# Design review of a minibinder against a ubiquinol-cytochrome c chaperone domain-containing protein

The target was a ubiquinol-cytochrome c chaperone domain-containing protein from Pseudomonadota.

Target sequence: MAAGSRVVFRRKSAEDKFADAFYLRTAEQARLPELFDTCGIPDTLDGRFDALALHAALAIDRLRREPDGGRLAQAFFDAMFRHLDVTLRELGAQDLGVGRRIKIMAEGLHGRSLAYREALAGGPTPLAEVLRRNAYGGRPPVAAAVSRLEAYVGQYAKRLADTPRNDLMK

Starting binder sequence: MYEELLSMNEEDKKKNAKELIREDLEEGMSFEEILALFKSHGYSSFVTDEKLKEYYDEVIKES

Computed backbone of the complex, before any changes:
Amino acid sequence: MAAGSRVVFRRKSAEDKFADAFYLRTAEQARLPELFDTCGIPDTLDGRFDALALHAALAIDRLRREPDGGRLAQAFFDAMFRHLDVTLRELGAQDLGVGRRIKIMAEGLHGRSLAYREALAGGPTPLAEVLRRNAYGGRPPVAAAVSRLEAYVGQYAKRLADTPRNDLMK
Amino acid sequence: MYEELLSMNEEDKKKNAKELIREDLEEGMSFEEILALFKSHGYSSFVTDEKLKEYYDEVIKES
Repeated sequence: MAAGSRVVFRRKSAEDKFADAFYLRTAEQARLPELFDTCGIPDTLDGRFDALALHAALAIDRLRREPDGGRLAQAFFDAMFRHLDVTLRELGAQDLGVGRRIKIMAEGLHGRSLAYREALAGGPTPLAEVLRRNAYGGRPPVAAAVSRLEAYVGQYAKRLADTPRNDLMK
Repeated sequence: MYEELLSMNEEDKKKNAKELIREDLEEGMSFEEILALFKSHGYSSFVTDEKLKEYYDEVIKES
């Protein structure tokens, strides 16, 4: 019976272990002070989530370039929301509400990921506009802050692209 | 979850958003509270605020 052999307890694959490590590195990057002082992301709960979501979108986009990119992106996405689920429960969120909030957050991340990907690929909406909409916790940023965040994003996306897969989690 | 999200068309997104709204309503949330929850988690990039309002109105009419 399939439910009894692997569903009850599943050993982590090499991809799952990689994705966990890469998520933790991505989350560390998303906490860099420059994002909140120089780039102007509000240092609030919403702004911190926006910074994390931005970095996660870039990480997922990087992973999708790999031959097994769908599996890696899935594993990264799942790692992110496992960690966020734990965080929400530790903050005292009700069990019934946590699942719903996680779903809302995950769907929002997917929408942002598409918007960032299209902008970085030269789509009709400029990256600065996507950043303005998604990275500032609903607070209007000054244009100079958006320009600095845009430069940061371009540099970080290039660094991810130039980093071999096996070095992403280092 | 991720691959399912990749395959959702606009009708799938609508059905999904209405389900979430129904669950929020069952918890006693007002529209203002529902909108604030979705906005704080960046939902506007998945389903616009305008569509979210339309879907809310449909759910209310159906209940």

Every structure and binding outcome described here was computed, not measured.

## Variant 1: L5I

Relative to the starting sequence, L5I greatly weakened the predicted association with the target. In the binder's first helix, L5 lay against target F77, E107 and H110 and made a backbone hydrogen bond with H110. Isoleucine branches closer to the backbone, which may have disturbed that fit, but the variant had no reliable placement to inspect.

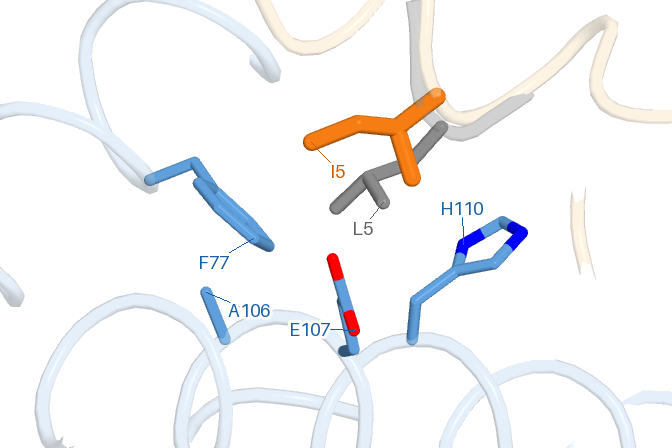
L5I overlaid on the parent's pose, with the old side chain gray, the new one orange and target F77, A106, E107 and H110 blue. Throughout, dashed lines are the polar contacts of just the one model drawn; the text follows the consensus of the predictions, so the two can differ.

## Variant 2: H41F

After H41F, the binder was predicted to bind far more loosely. In its third helix, H41 touched target R101, I104 and M105, hydrogen-bonded to R101 and made a backbone hydrogen bond with R112. The variant found no convincing position, suggesting that the site needed histidine's smaller ring or its polar nitrogens.

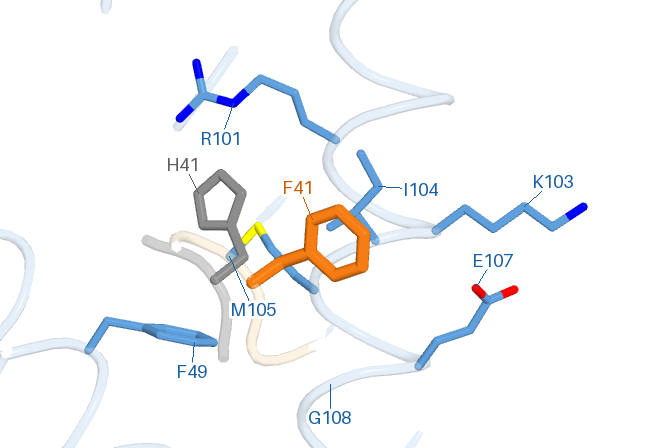
H41F overlaid on the parent's pose, near target R101, I104 and M105.

## Variant 3: E27D

Given E27D, the binder was expected to bind the target better. In the second helix, E27 had only grazed target L96 and R100, whereas D27 formed a salt bridge with R100, as binder E23 now did too. The shorter side chain probably held the same negative charge in a better position for the arginine. This variant became the parent sequence.

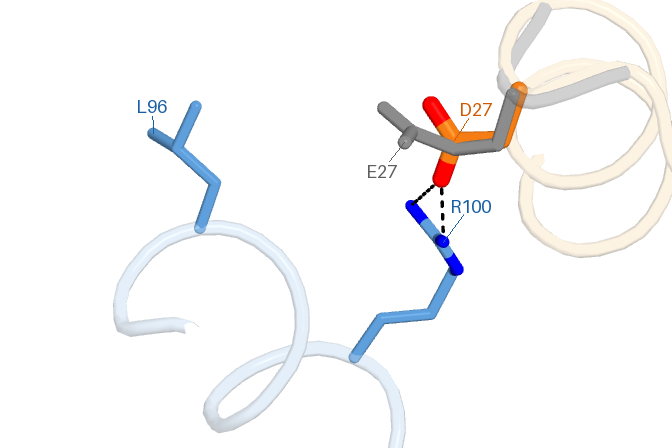
E27D beside target L96 and R100.

## Variant 4: L5I on the E27D background

The binder bearing L5I stuck to the target far worse than the parent sequence in the prediction. Leucine had kept its contacts with target F77, E107 and H110, and the isoleucine variant again could not be placed reliably. The added salt bridges apparently did not compensate.

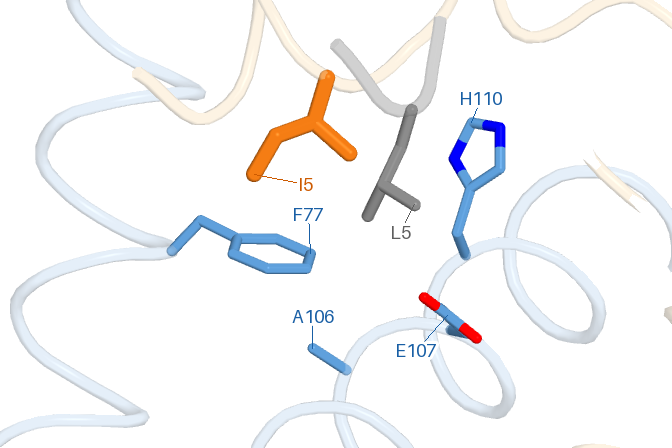
L5I superimposed on the parent's pose, with target F77, A106, E107 and H110.

## Variant 5: M29E

Relative to the parent sequence, M29E weakened the modelled association. Neither methionine nor glutamate at this loop position made a lasting contact with the target, while binder L20 gained contact with target K103. The contacts did not explain the decline.

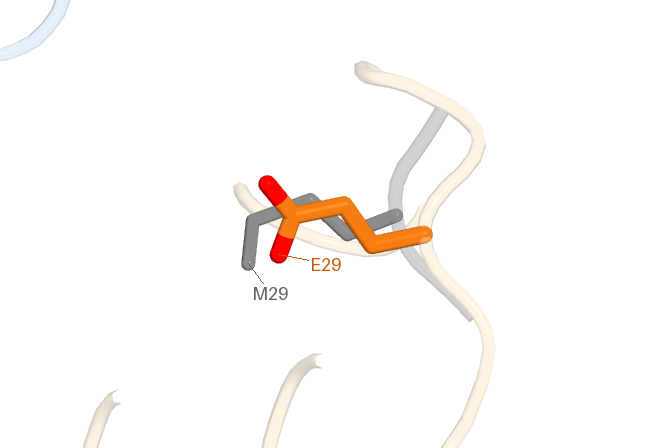
M29E, with no target residue near enough to be drawn.

## Variant 6: S45N

After S45N, the binder was predicted to bind tighter. In the loop after the third helix, both serine and asparagine rested against target G111 and R112 and hydrogen-bonded to N134. Elsewhere, binder L20 gained contact with target K103, and binder Y2 lost contact with target I60. The longer amide may have reached N134 with better geometry, although its unchanged partners left the cause uncertain. S45N joined E27D in the parent sequence.

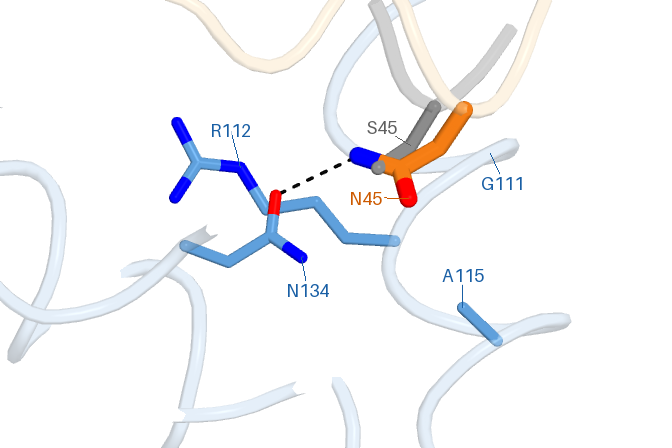
S45N beside target G111, R112, A115 and N134.

## Variant 7: N45G

Given N45G, the binder was expected to bind much worse. Glycine lost the hydrogen bond to target N134 and the contact with R112, and only brushed G111. This suggested that the loop needed a polar side chain here, though glycine's flexibility may also have hurt.

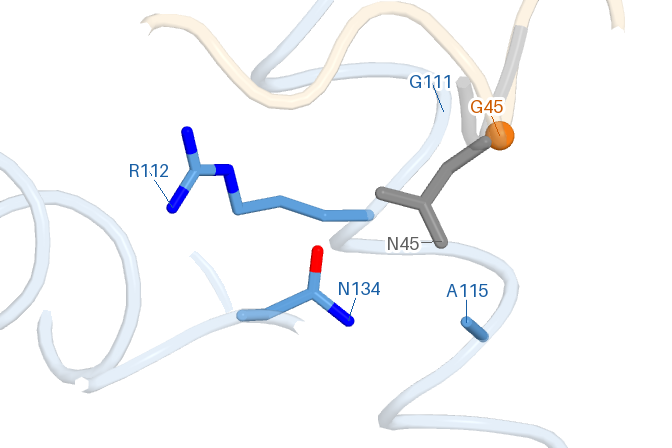
N45G with target G111, R112, A115 and N134.

## Variant 8: S40L

The binder bearing S40L was predicted to stick far worse than the parent sequence. In the third helix, S40 had made only glancing contact with target D46, F49, D50 and R112, and leucine left no dependable bound arrangement. A bulky hydrophobic group probably suited this largely charged patch poorly.

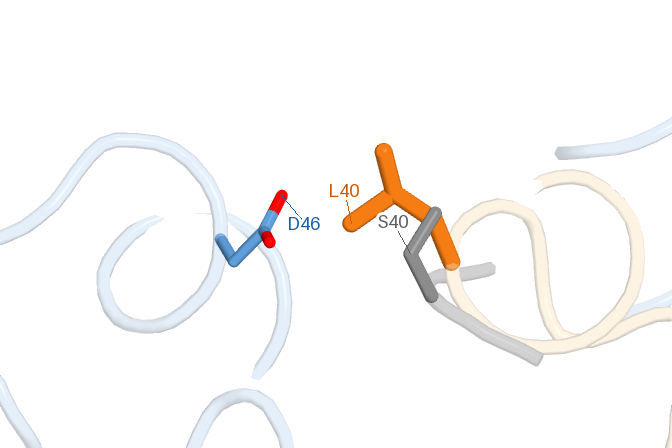
S40L overlaid on the parent's pose, near target D46.

## Variant 9: D24W

Relative to the parent sequence, D24W sharply weakened the computed association. In the second helix, D24 had formed a salt bridge with target R100, whereas tryptophan simply lay against the arginine. Aromatic rings can pair well with arginine, but here that contact seemed a poor substitute for a negative charge.

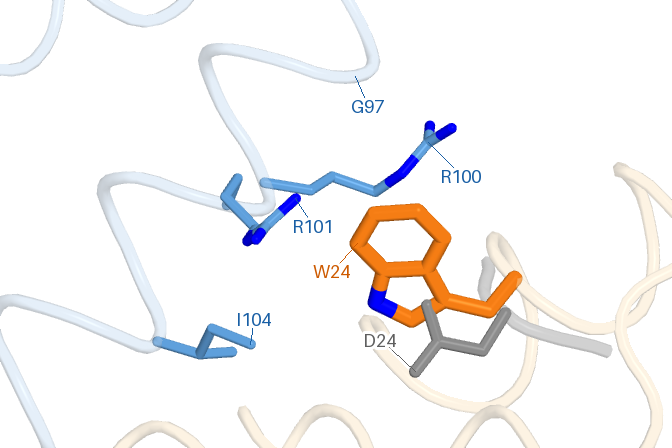
D24W near target G97, R100, R101 and I104.

## Variant 10: Y2F

After Y2F, the binder was predicted to bind much more loosely. At this first-helix position, phenylalanine kept tyrosine's contacts with target A73, Q74 and F77. The mutation removed only the hydroxyl, which implied that this group mattered, although the contacts did not show why.

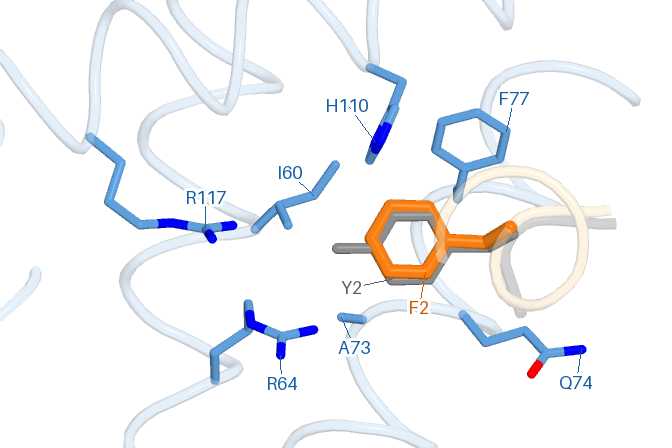
Y2F among target I60, R64, A73, Q74 and F77.

## Variant 11: Y2L

Given Y2L, the binder was expected to bind worse. Leucine also met target A73, Q74 and F77, while binder L20 lost contact with target K103. Hydrophobic contact alone apparently could not replace tyrosine, but it was unclear why leucine cost less than phenylalanine.

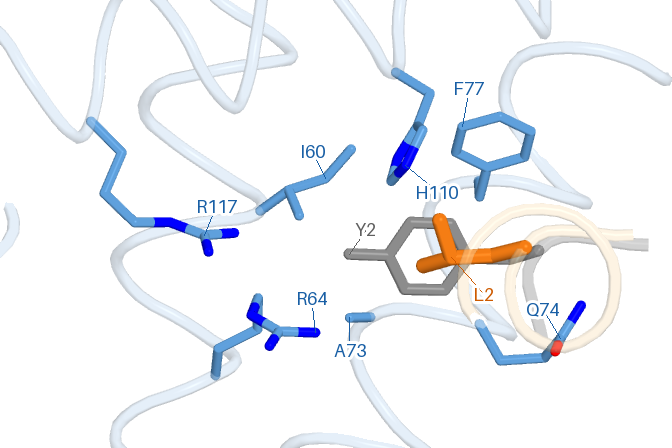
Y2L among target I60, R64, A73, Q74 and F77.

## Variant 12: H41F on the E27D and S45N background

The binder bearing H41F again stuck far worse than the parent sequence in the prediction. Histidine had contacted target R101, I104 and M105 and kept its backbone hydrogen bond with R112, while the variant had no trustworthy placement. This parent lacked the hydrogen bond to R101, so losing that bond was unlikely to be the whole explanation.

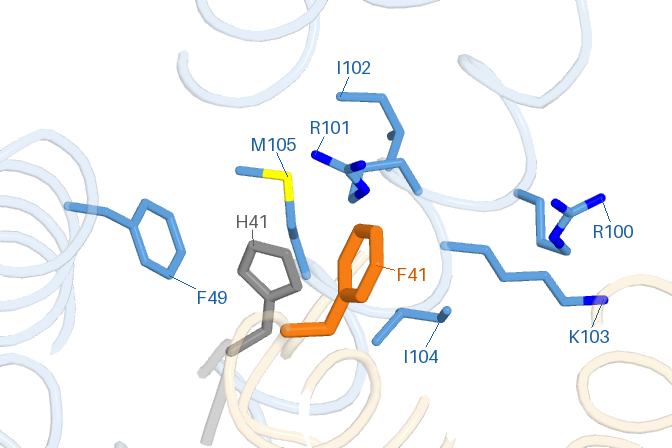
H41F superimposed on the parent's pose, with target F49, R101, I104 and M105.

## Variant 13: L5I on the E27D and S45N background

Relative to the parent sequence, L5I strengthened the predicted association. Isoleucine touched target F77, A106, E107 and H110, just as leucine had. Binder M1 gained contact with target I102, and binder H41 lost its backbone hydrogen bond with target R112.

Unlike in the earlier backgrounds, L5 in this parent already reached target A106 and had no backbone hydrogen bond with H110. The first helix may therefore have settled differently after S45N, leaving room for isoleucine's branch. L5I was carried forward.

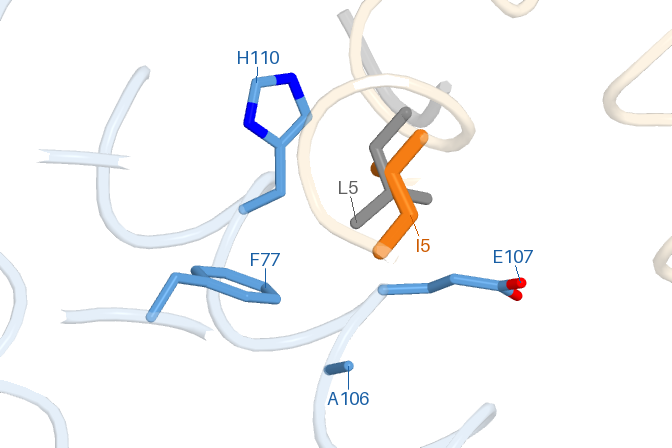
L5I beside target F77, A106, E107 and H110.

## Variant 14: E23Q

After E23Q, the binder was predicted to bind about as before. By this stage, E23 in the second helix leaned against target R100 without a salt bridge, and the similarly sized glutamine did the same. The charge thus appeared dispensable. The parent sequence kept E23.

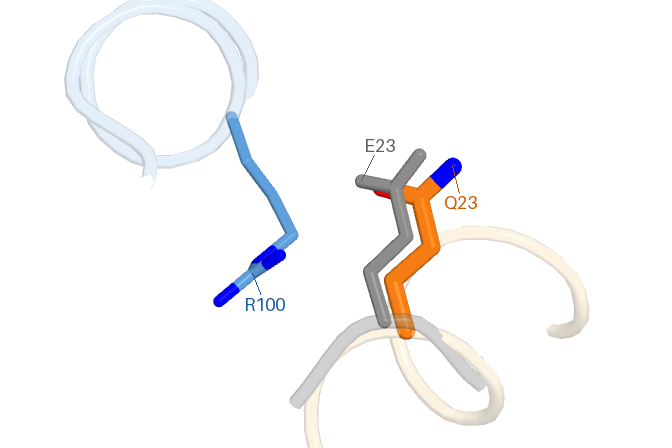
E23Q beside target R100.

## Variant 15: N16A

Given N16A, the binder was expected to bind far worse. From the second helix, N16 had hydrogen-bonded to target E107, which alanine's methyl group could not do. No reliable complex emerged, consistent with that bond helping to position the binder.

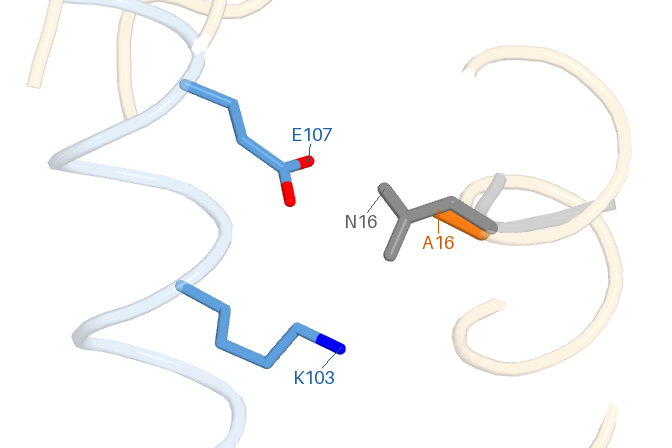
N16A overlaid on the parent's pose, near target K103 and E107.

## Variant 16: H41Y

The binder bearing H41Y was predicted to stick much worse than the parent sequence. Histidine had nestled against target R101, I104 and M105, and the variant could not be placed with any certainty. Since tyrosine's hydroxyl offered no rescue, the larger ring it shared with phenylalanine was a plausible cause.

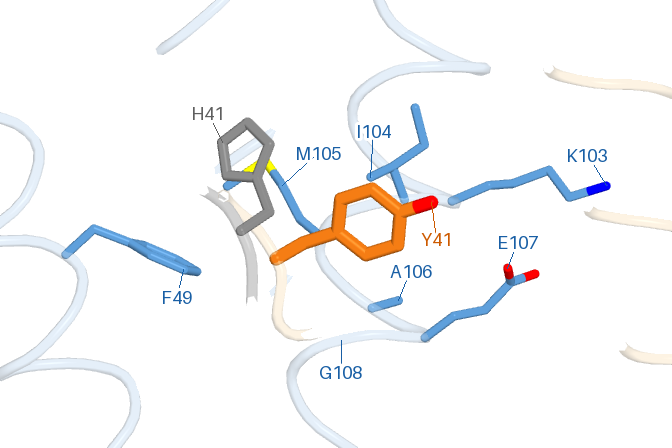
H41Y overlaid on the parent's pose, near target F49, I104, M105 and G108.

## Variant 17: Y2N

Relative to the parent sequence, Y2N greatly weakened the modelled association. In this parent, Y2 hydrogen-bonded to target R64 as well as covering A73, Q74 and F77. The variant had no well-defined position on the target, perhaps because asparagine, though polar, lacked tyrosine's reach and broad surface.

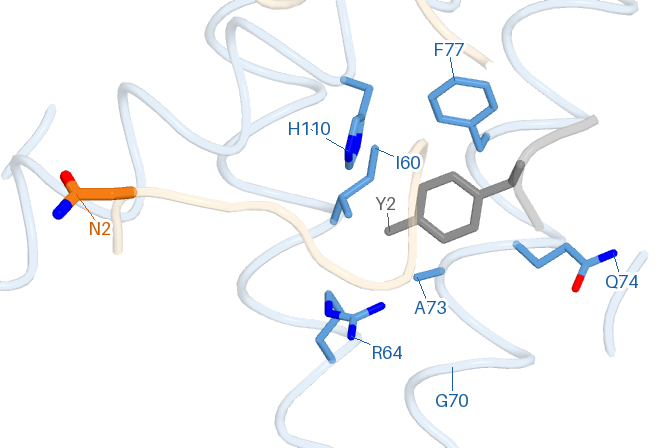
Y2N superimposed on the parent's pose, with target R64, A73, Q74 and F77.

## The resulting design and the target's preferences

The best design was variant 13, which combined L5I, E27D and S45N. It was predicted to bind far better than the starting sequence, and its interface was modelled with confidence.

Final binder sequence: MYEEILSMNEEDKKKNAKELIREDLEDGMSFEEILALFKSHGYSNFVTDEKLKEYYDEVIKES

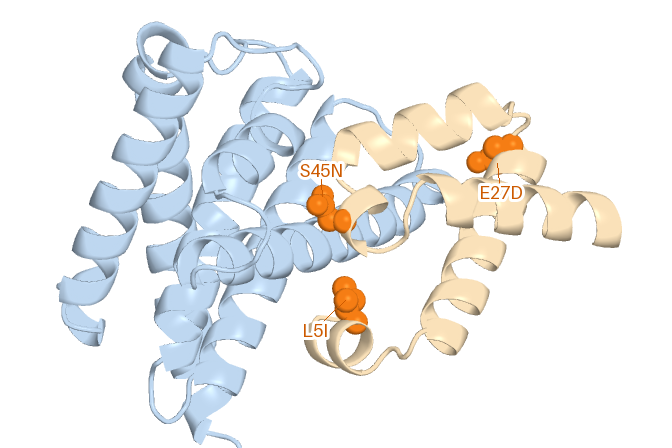
The whole final complex, with the target pale blue, the binder pale orange and the side chains changed by L5I, E27D and S45N as orange spheres.

Around target F77, the predictions favored tyrosine at binder position 2, where its ring supplied packing and its hydroxyl could reach target R64. Phenylalanine, leucine and asparagine all fared worse. Position 5 suited an aliphatic side chain, but isoleucine was favored only once S45N was present, so a rejected mutation could be worth revisiting in a new background.

Opposite target R100, the predictions favored aspartates at binder positions 24 and 27, while position 23 tolerated a neutral amide. They also favored asparagine at positions 16 and 45, hydrogen-bonded to target E107 and N134 respectively, and histidine at position 41. Binder L20, L37, F38 and Y43 surrounded target I104, and binder L6 and F46 met target H110, although none of these positions was varied.

The predictions argued against larger aromatic rings at binder position 41, leucine at 40, tryptophan at 24, glutamate at 29, and stripping the polar side chains from 16 or 45. Overall, they favored small adjustments that preserved a side chain's chemistry over added hydrophobic bulk.